# Antibody Recognition of a DUF3850 Domain-Containing Protein

The target was a DUF3850 domain-containing protein from Hyphomicrobiales.

Target sequence: MERLTSANSQKSSAHSRGEEPRQPLVHRVKSWPHLFEATLSGAKTHDMRRATDRDYQVGDILCLEEFEPGSGAYTGRELKLRITYVTSAEFPCALSGEGLSEGYCILSIKPVASDN

Starting antibody Fv, with heavy (HC) and light (LC) chains each numbered sequentially: VH: DVQLQESGPSLVKPSQTLSLTCSVTGDSITSAGWSWIRKFPGNRLEYMGYVSNTGSSNYNPSLKSRISITRDTSKNQYYLDLNSVTTEDTATYYCANNHFDYWGQGTLVTVSA VL: DIVLTQSPATLSVTPGNSVSLSCRASQSVGKALHWYQQKSHESPRLLIKAASTRESGIPSRFSGSGSGTDFTLSINSVETEDFGMYFCQQTDERPVTFGGGTKLEIK

Computed backbone of the complex, before any changes:
């Protein structure tokens, strides 16, 4: 039934401790139209997210679901991207320690190759 | 000017599959997502799910074991299949775009022996 | 699931008077709350999107307000064509959910 029993007691330690990797997850997140278009065009190759309730790992799929704030609704457009790197307060860059609050991360992303 | 129209049987026997078609004109079904909604006797509305611009589907968890929403881009149509129906599935079924500003006329489906 | 509670269930009004319809969400939906009118034998008609934005072609006597969990649809100077069912809908979190409706009827 429910991820609650497995996820609560068996939250994977593989990401934080370098053990065997878990099966890649698909994370579905809202993307505003102009950011969606920028990612679709290749101009935007990163995505900043709060990770307090999500475990983003390299190899996971980020599925952007276009959400129009003016209409308050999902348009039904989606875009799948592979996470290639995670920048966080735990693994910061040289200057990001002041600018990236704990619980936030920057996901480096690239398009999932399509079969033709 | 987008138009949607539901079609399919008005009577389905219990345990069978309810199958409906939504024909879309005025827009390509690959441009956005497209939804199914139903209204029960007593005026309760239930969102059933949608098919995305890529053909993937998203379903109300209450229906997940019984529902399939698919599409045929060459016909510009999308479909609802609801398996193992009971009399509680008697409702008016609507198709709509994902902004919900365009709706079909609705089709009443009665599930009865 | 986010539960939307509409009140009152039935609202009787004399044409010309103004009314307010309430929709309360079980958790914050931001501004992703929408209002529909449905008359007998018709499809739902979108009136207000994103809490307060009137849809094209909707008379100015309809207005919406609120954010988070408490939302109001206001109809100033109700006309005879306004009688029917009114539903709120949230699209912030899946699954999309609707309120139970308010029936607006002539007094």
């Amino acid at each position: 039934m429910e991820r609650l029993t497995s996820a609560n007691s068996q939250k994977s330690s593989a990401h934080s401790r370098g053990e065997e990797p878990r099966q890649p997850l698909v994370h579905r997140v809202k993307s505003w139209p102009h950011l969606f278009e920028a990612t679709l065009s290749g101009a935007k190759t990163h995505d900043m997210r709060r990770a307090t309730d999500r475990d983003y790992q390299v190899g996971d799929i980020l599925c952007l679901e276009e959400f129009e704030p003016g209409s308050g609704a999902y348009t039904g457009r989606e875009l799948k991207l592979r996470i290639t790197y995670v920048t966080s307060a735990e693994f910061p860059c040289a200057l990001s320690g002041e600018g990236l609050s704990e619980g936030y991360c920057i996901l480096s992303i690239k398009p999932v190759a399509s079969d033709n | 000017d987008v138009q949607l129209q539901e079609s399919g049987p008005s009577l389905v026997k219990p345990s069978q599959t309810l199958s409906l078609t939504c024909s879309v004109t005025g827009d390509s079904i690959t441009s956005a997502g497209w939804s199914w909604i139903r209204k029960f006797p007593g005026n309760r509305l239930e969102y059933m799910g949608y098919v995305s611009n890529t053909g993937s589907s998203n379903y109300n968890p209450s229906l997940k074991s019984r529902i399939s929403i698919t599409r045929d881009t060459s016909k510009n149509q999308y479909y609802l299949d609801l398996n193992s129906v009971t009399t509680e599935d008697t409702a008016t079924y609507y198709c709509a775009n994902n902004h919900f500003d365009y709706w079909g006329q609705g089709t009443l489906v009665t599930v009865s022996a | 699931d986010i539960v939307l509670t509409q009140s009152p269930a039935t609202l009787s009004v004399t044409p010309g008077n103004s009314v307010s319809l309430s929709c309360r969400a079980s958790q914050s939906v931001g501004k992703a709350l929408h209002w529909y009118q449905q008359k007998s034998h018709e499809s739902p008609r979108l009136l207000i999107k994103a809490a307060s934005t009137r849809e094209s072609g909707i008379p100015s006597r309809f207005s919406g307000s609120g954010s988070g969990t408490d939302f109001t649809l206001s109809i100033n100077s109700v006309e005879t064509e306004d009688f029917g069912m009114y539903f709120c809908q949230q699209t912030d979190e899946r699954p999309v959910t609707f309120g139970g409706g308010t029936k607006l009827e002539i007094k």

All structures and binding effects were computed rather than measured, and may be mistaken.

## Trial 1: HC S52->E/LC D92->Q

HC S52 rested against target E78, while LC D92 formed a salt bridge and a backbone hydrogen bond with target K30. Compared with the starting sequence, the pair produced looser predicted binding and was dropped. No reliable binding mode emerged. Repulsion between the new glutamate and target E78 was plausible, but neither substitution was tested alone.

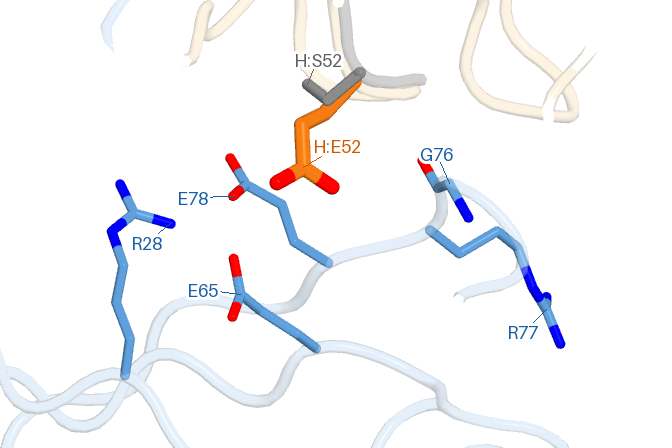
HC S52->E near target R28, E65 and G76 to E78, with the old side chain gray, the new one orange and target residues blue. In every panel, a dashed line is a polar contact in that particular model; the text follows the consensus of the predictions, so the two can differ.

## Trial 2: HC S52->N/LC T91->A

HC S52 touched target E78, and LC T91 touched target A73 and hydrogen-bonded to the G72 backbone. Under these substitutions, predicted affinity held about steady, and the parent sequence, the best so far, was kept. HC N52 reached target G76 and hydrogen-bonded to E78, but the bonds from HC S56 to E78 and from LC 91 to G72 disappeared. Gains and losses may have cancelled.

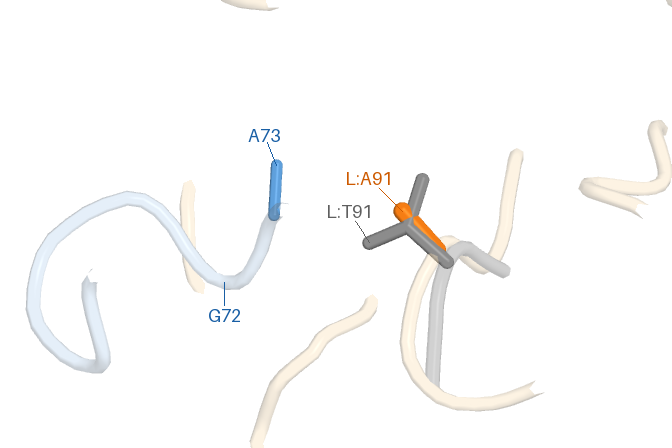
LC T91->A beside target G72 and A73.

## Trial 3: LC T53->A

LC T53, in CDR-L2, made no lasting target contact. Relative to the parent sequence, alanine seemed to leave modelled complex formation unaffected and was not adopted. It made no steady contact either, suggesting a position outside the interface.

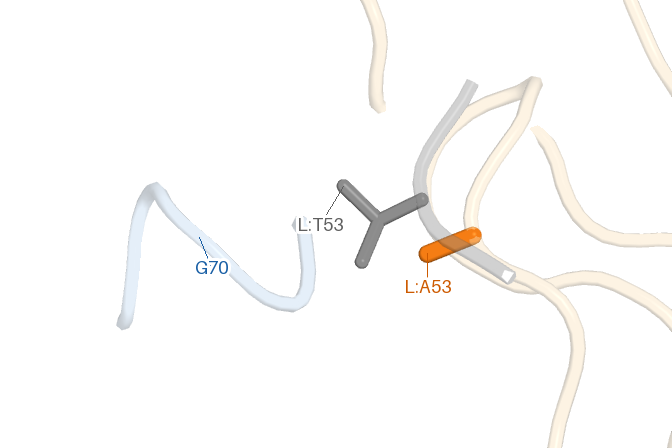
LC T53->A with target G70.

## Trial 4: LC R94->W

LC R94, in CDR-L3, formed a salt bridge with target E65 and lay against Y74. Swapped into the parent sequence, tryptophan severely impaired predicted binding and was rejected. The complex could not be placed with confidence. Loss of the positive charge, the bulk of the indole, or both were probably responsible.

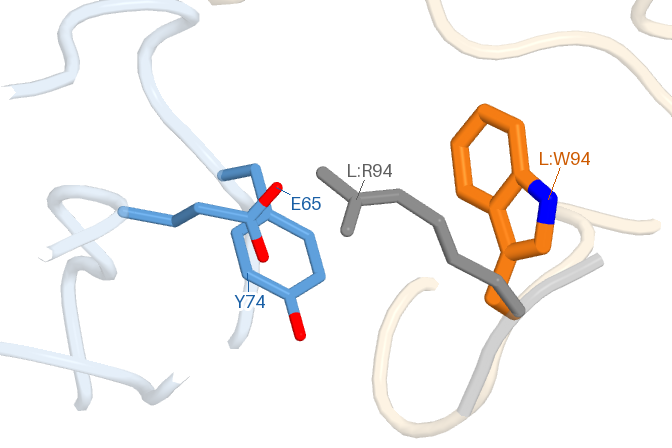
LC R94->W with target E65 and Y74.

## Trial 5: LC K49->A

The framework residue LC K49 leaned on target S71. Alanine produced predicted binding roughly equivalent to that of the parent sequence, which was retained. It only grazed S71, so the lysine contact was apparently worth little. Elsewhere, HC N98 met target T75, LC T91 left target A73, and LC R94 approached the like-charged target R28.

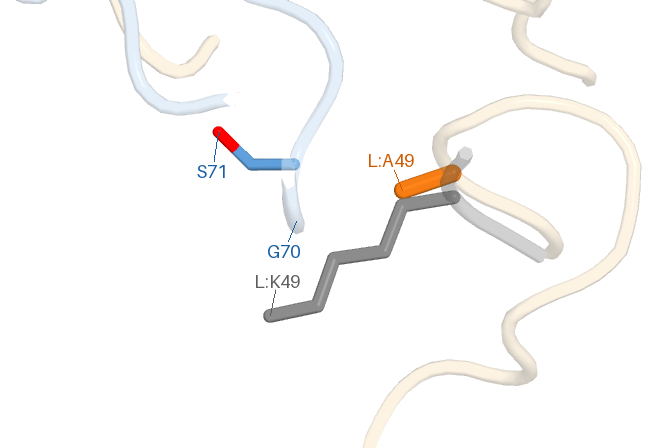
LC K49->A near target G70 and S71.

## Trial 6: LC T91->Y/LC R94->N

LC T91 engaged target G72 and A73, and LC R94 engaged target E65 and Y74. Under the double substitution, predicted affinity fell sharply, and the parent sequence stood. No dependable structure was obtained. Asparagine could not preserve the salt bridge and tyrosine may have crowded the target loop, but their effects could not be separated.

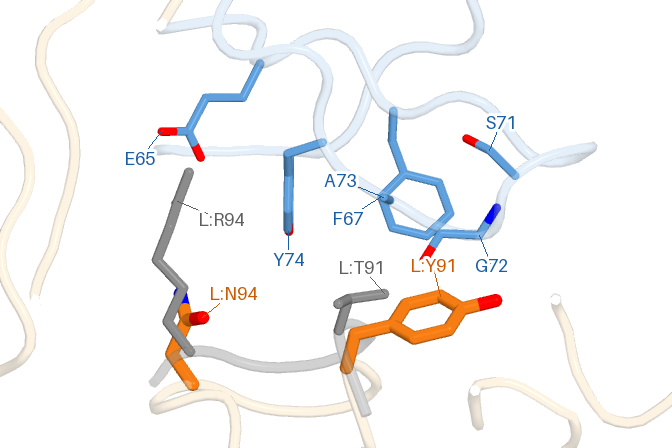
LC T91->Y/LC R94->N laid onto the earlier design's pose, with target E65, F67 and S71 to Y74.

## Trial 7: LC R94->K

LC R94 paired with target E65 and contacted Y74. Relative to the parent sequence, lysine seemed to favor modelled complex formation strongly, and it was carried forward. It kept both interactions, while HC Y50 gained contact with target G76, HC N98 met target T75, and LC T91 lost target A73. The slimmer cation may have let the heavy chain settle closer, although the contacts only partly explained so large a gain.

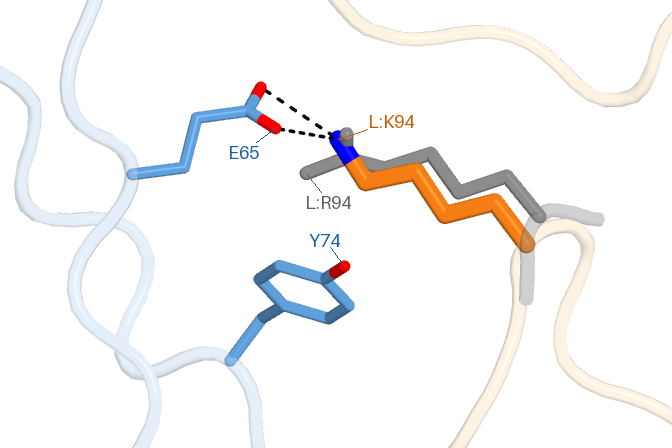
LC R94->K with target E65 and Y74.

## Trial 8: HC H99->Y/LC V96->F

HC H99, in CDR-H3, hydrogen-bonded to target E68 and touched T75, whereas LC V96, in CDR-L3, had no steady partner. Introduced together, the substitutions boosted predicted binding, and both joined the parent sequence.

HC Y99 preserved the histidine's interactions and also packed against target E68, S71 and A73. LC F96 reached target Y74. LC K49 gained contact with target S71, and LC A32 lost target G72. The larger rings probably filled space around the target loop, though neither could be credited alone.

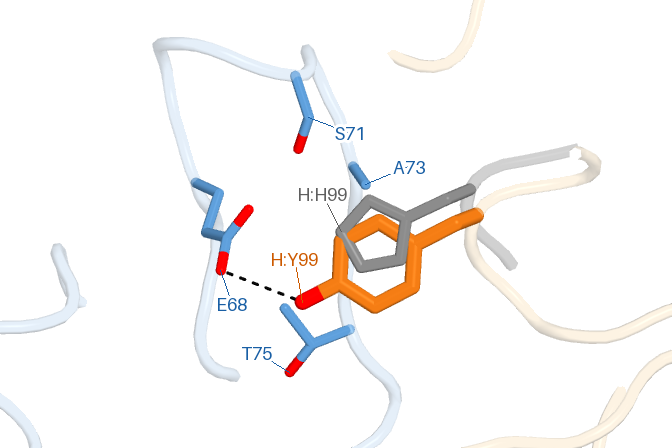
HC H99->Y among target E68, S71, A73 and T75.

## Trial 9: HC G33->T

HC G33, in CDR-H1, shared a main-chain hydrogen bond with target T75. Compared with the parent sequence, threonine produced far looser predicted binding and was discarded. That bond vanished, along with the HC N53 bond to target G76 and packing by HC Y50 and S52. A new bond from HC N98 to the T75 backbone did not compensate. The branched side chain likely wedged the backbones apart.

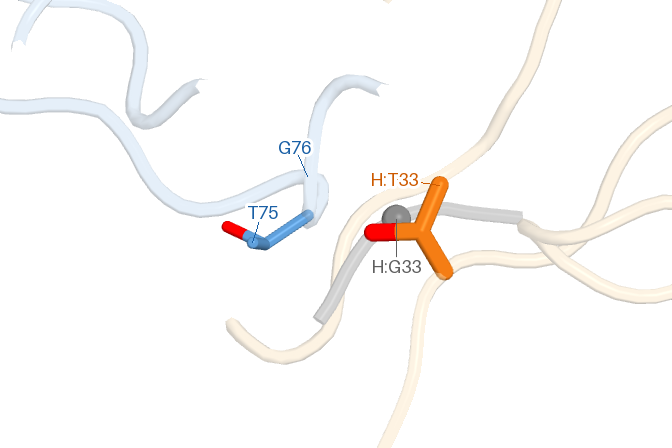
HC G33->T beside target T75 and G76.

## Trial 10: HC G55->S/LC K49->M

HC G55, in CDR-H2, had no persistent contact, and LC K49 touched target S71. Under these substitutions, predicted affinity hardly moved, and neither was kept. Serine found no partner, and methionine still met S71, suggesting that charge was unnecessary there. HC Y99 lost target T75 and LC H34 lost its bond to target G72, at no evident net cost.

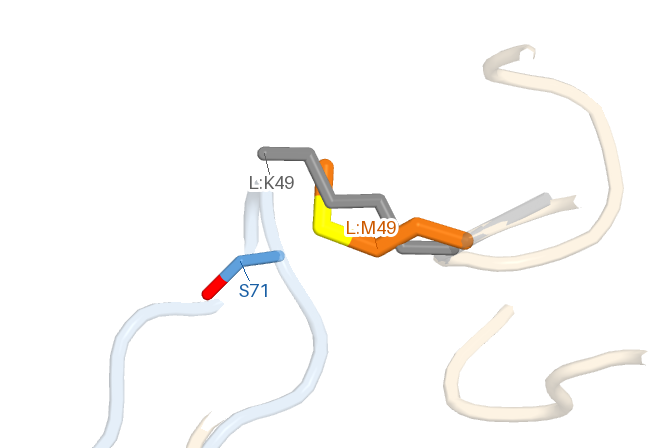
LC K49->M beside target S71.

## Trial 11: HC Y50->R/HC S52->A

In CDR-H2, HC Y50 lay against target G76 and HC S52 against target E78. Relative to the parent sequence, the pair seemed to disfavor modelled complex formation strongly and was rejected. Alanine maintained the E78 contact, but arginine merely brushed target Y74 and G76. HC Y99, LC K49 and LC K94 also lost packing, though HC N98 and LC A32 gained contacts. Exchanging a flat ring for a flexible cation was the likelier cause, but was not tested alone.

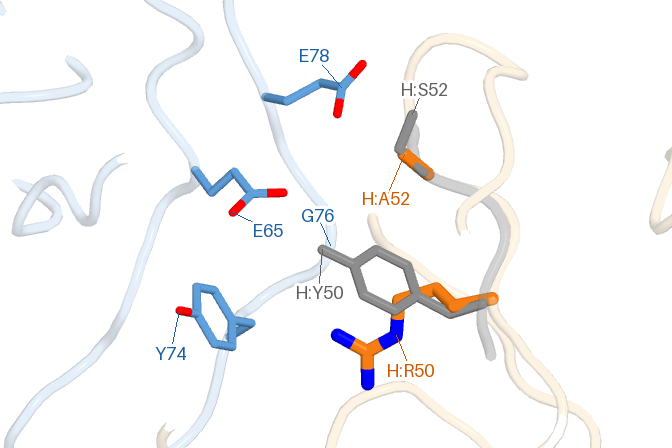
HC Y50->R/HC S52->A with target E65, Y74, G76 and E78.

## Trial 12: HC N53->R/HC N98->G

HC N53 hydrogen-bonded to the target backbone at G76 and E78 and touched R77. HC N98 bonded to the target Y74 backbone and touched T75. Placed in the parent sequence, the substitutions greatly impaired predicted binding and were dropped.

Arginine bonded to the target T75 backbone instead and sat near the positive R77, while glycine made no steady contact. The main-chain bond of HC G33 and packing by HC Y50 and S52 were lost too. Both repulsion and disrupted backbone recognition may have contributed.

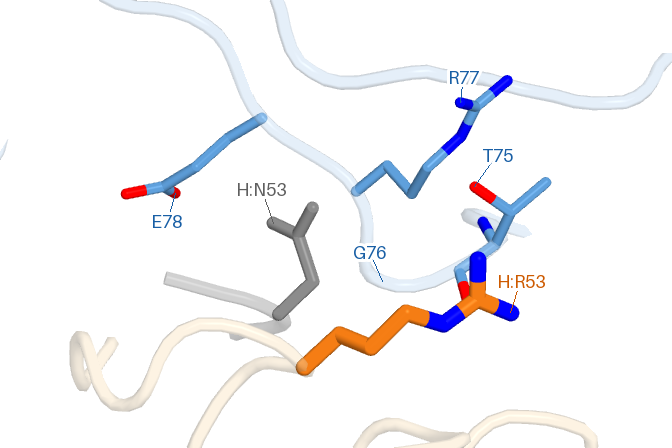
HC N53->R with target T75, G76, R77 and E78.

## Trial 13: HC A32->G

HC A32, in CDR-H1, only skimmed target T75, G76 and R77. Glycine produced essentially equivalent predicted binding, so the parent sequence remained. The same faint contacts persisted, implying that the methyl group contributed little.

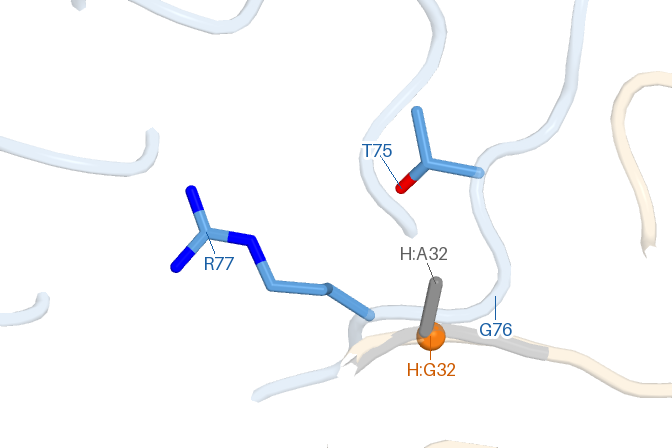
HC A32->G near target T75, G76 and R77.

## Trial 14: LC F96->Y

LC F96 rested against target Y74. With tyrosine, predicted affinity went down, and phenylalanine was retained. The ring still met Y74, but HC Y99 lost target A73 while LC A32 regained target G72. The added hydroxyl may have been costly to bury or may have nudged neighboring residues.

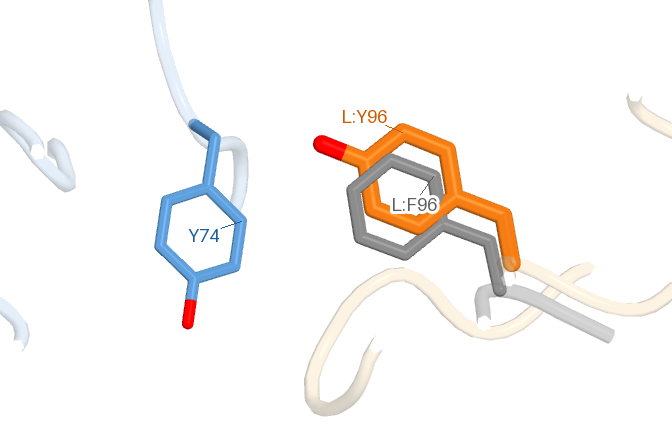
LC F96->Y beside target Y74.

## Trial 15: LC D92->Y

LC D92, in CDR-L3, held target K30 through a salt bridge and a backbone hydrogen bond. Swapped into the parent sequence, tyrosine did not appreciably alter predicted binding and was not adopted. The backbone bond survived, and packing against K30 replaced the salt bridge, which therefore appeared dispensable. LC K49 and K94 lost some packing, while LC A32 met target G72.

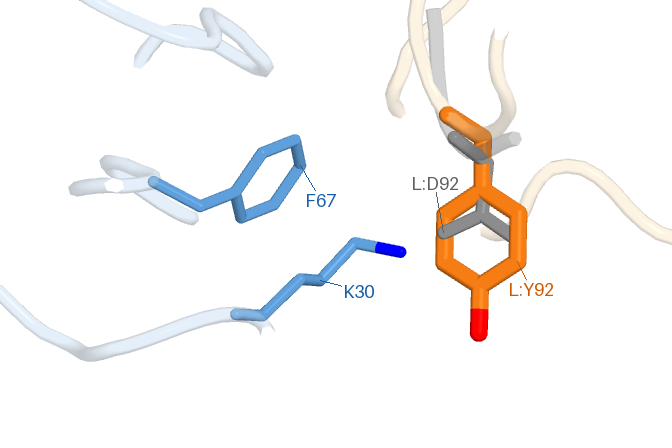
LC D92->Y with target K30 and F67.

## The resulting design

The best design carried HC H99->Y/LC R94->K/LC V96->F and was predicted to bind far better than the starting antibody.

Final sequence: VH: DVQLQESGPSLVKPSQTLSLTCSVTGDSITSAGWSWIRKFPGNRLEYMGYVSNTGSSNYNPSLKSRISITRDTSKNQYYLDLNSVTTEDTATYYCANNYFDYWGQGTLVTVSA VL: DIVLTQSPATLSVTPGNSVSLSCRASQSVGKALHWYQQKSHESPRLLIKAASTRESGIPSRFSGSGSGTDFTLSINSVETEDFGMYFCQQTDEKPFTFGGGTKLEIK

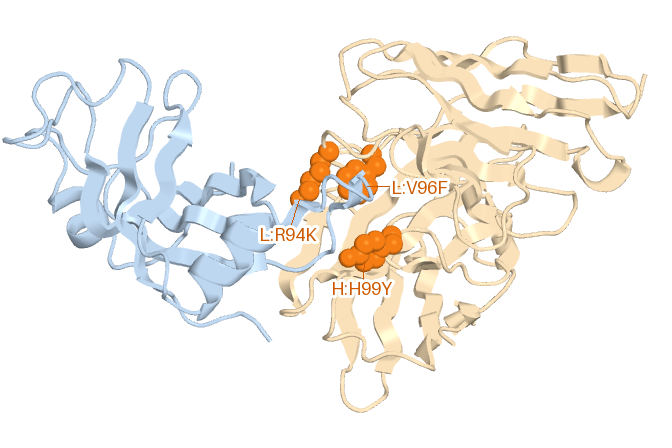
The final complex, with the target pale blue, the binder pale orange and side chains that differ from the start as orange spheres.

## What the predictions favored

The predictions favored a close fit to the target backbone from G72 to E78. Glycine at HC 33 and asparagines at HC 53 and 98 supplied hydrogen bonds there, supported by HC Y50 against target G76 and by LC H34 and T91 at target G72. The small polar HC S52, T54 and S56 surrounded target E78.

At LC 94, facing target E65, the models preferred a cation, and lysine well above arginine. They also favored tyrosine at HC 99, bonded to target E68, together with phenylalanine at LC 96 against target Y74. HC 32 and 55 and LC 49, 53 and 92 each tolerated some change.

The predictions argued against a branched residue at HC 33, tryptophan at LC 94 and a ring hydroxyl at LC 96. Less certainly, because they were tried only in pairs, they disfavored an acid at HC 52, arginine at HC 50 or 53, glycine at HC 98, tyrosine at LC 91 and asparagine at LC 94.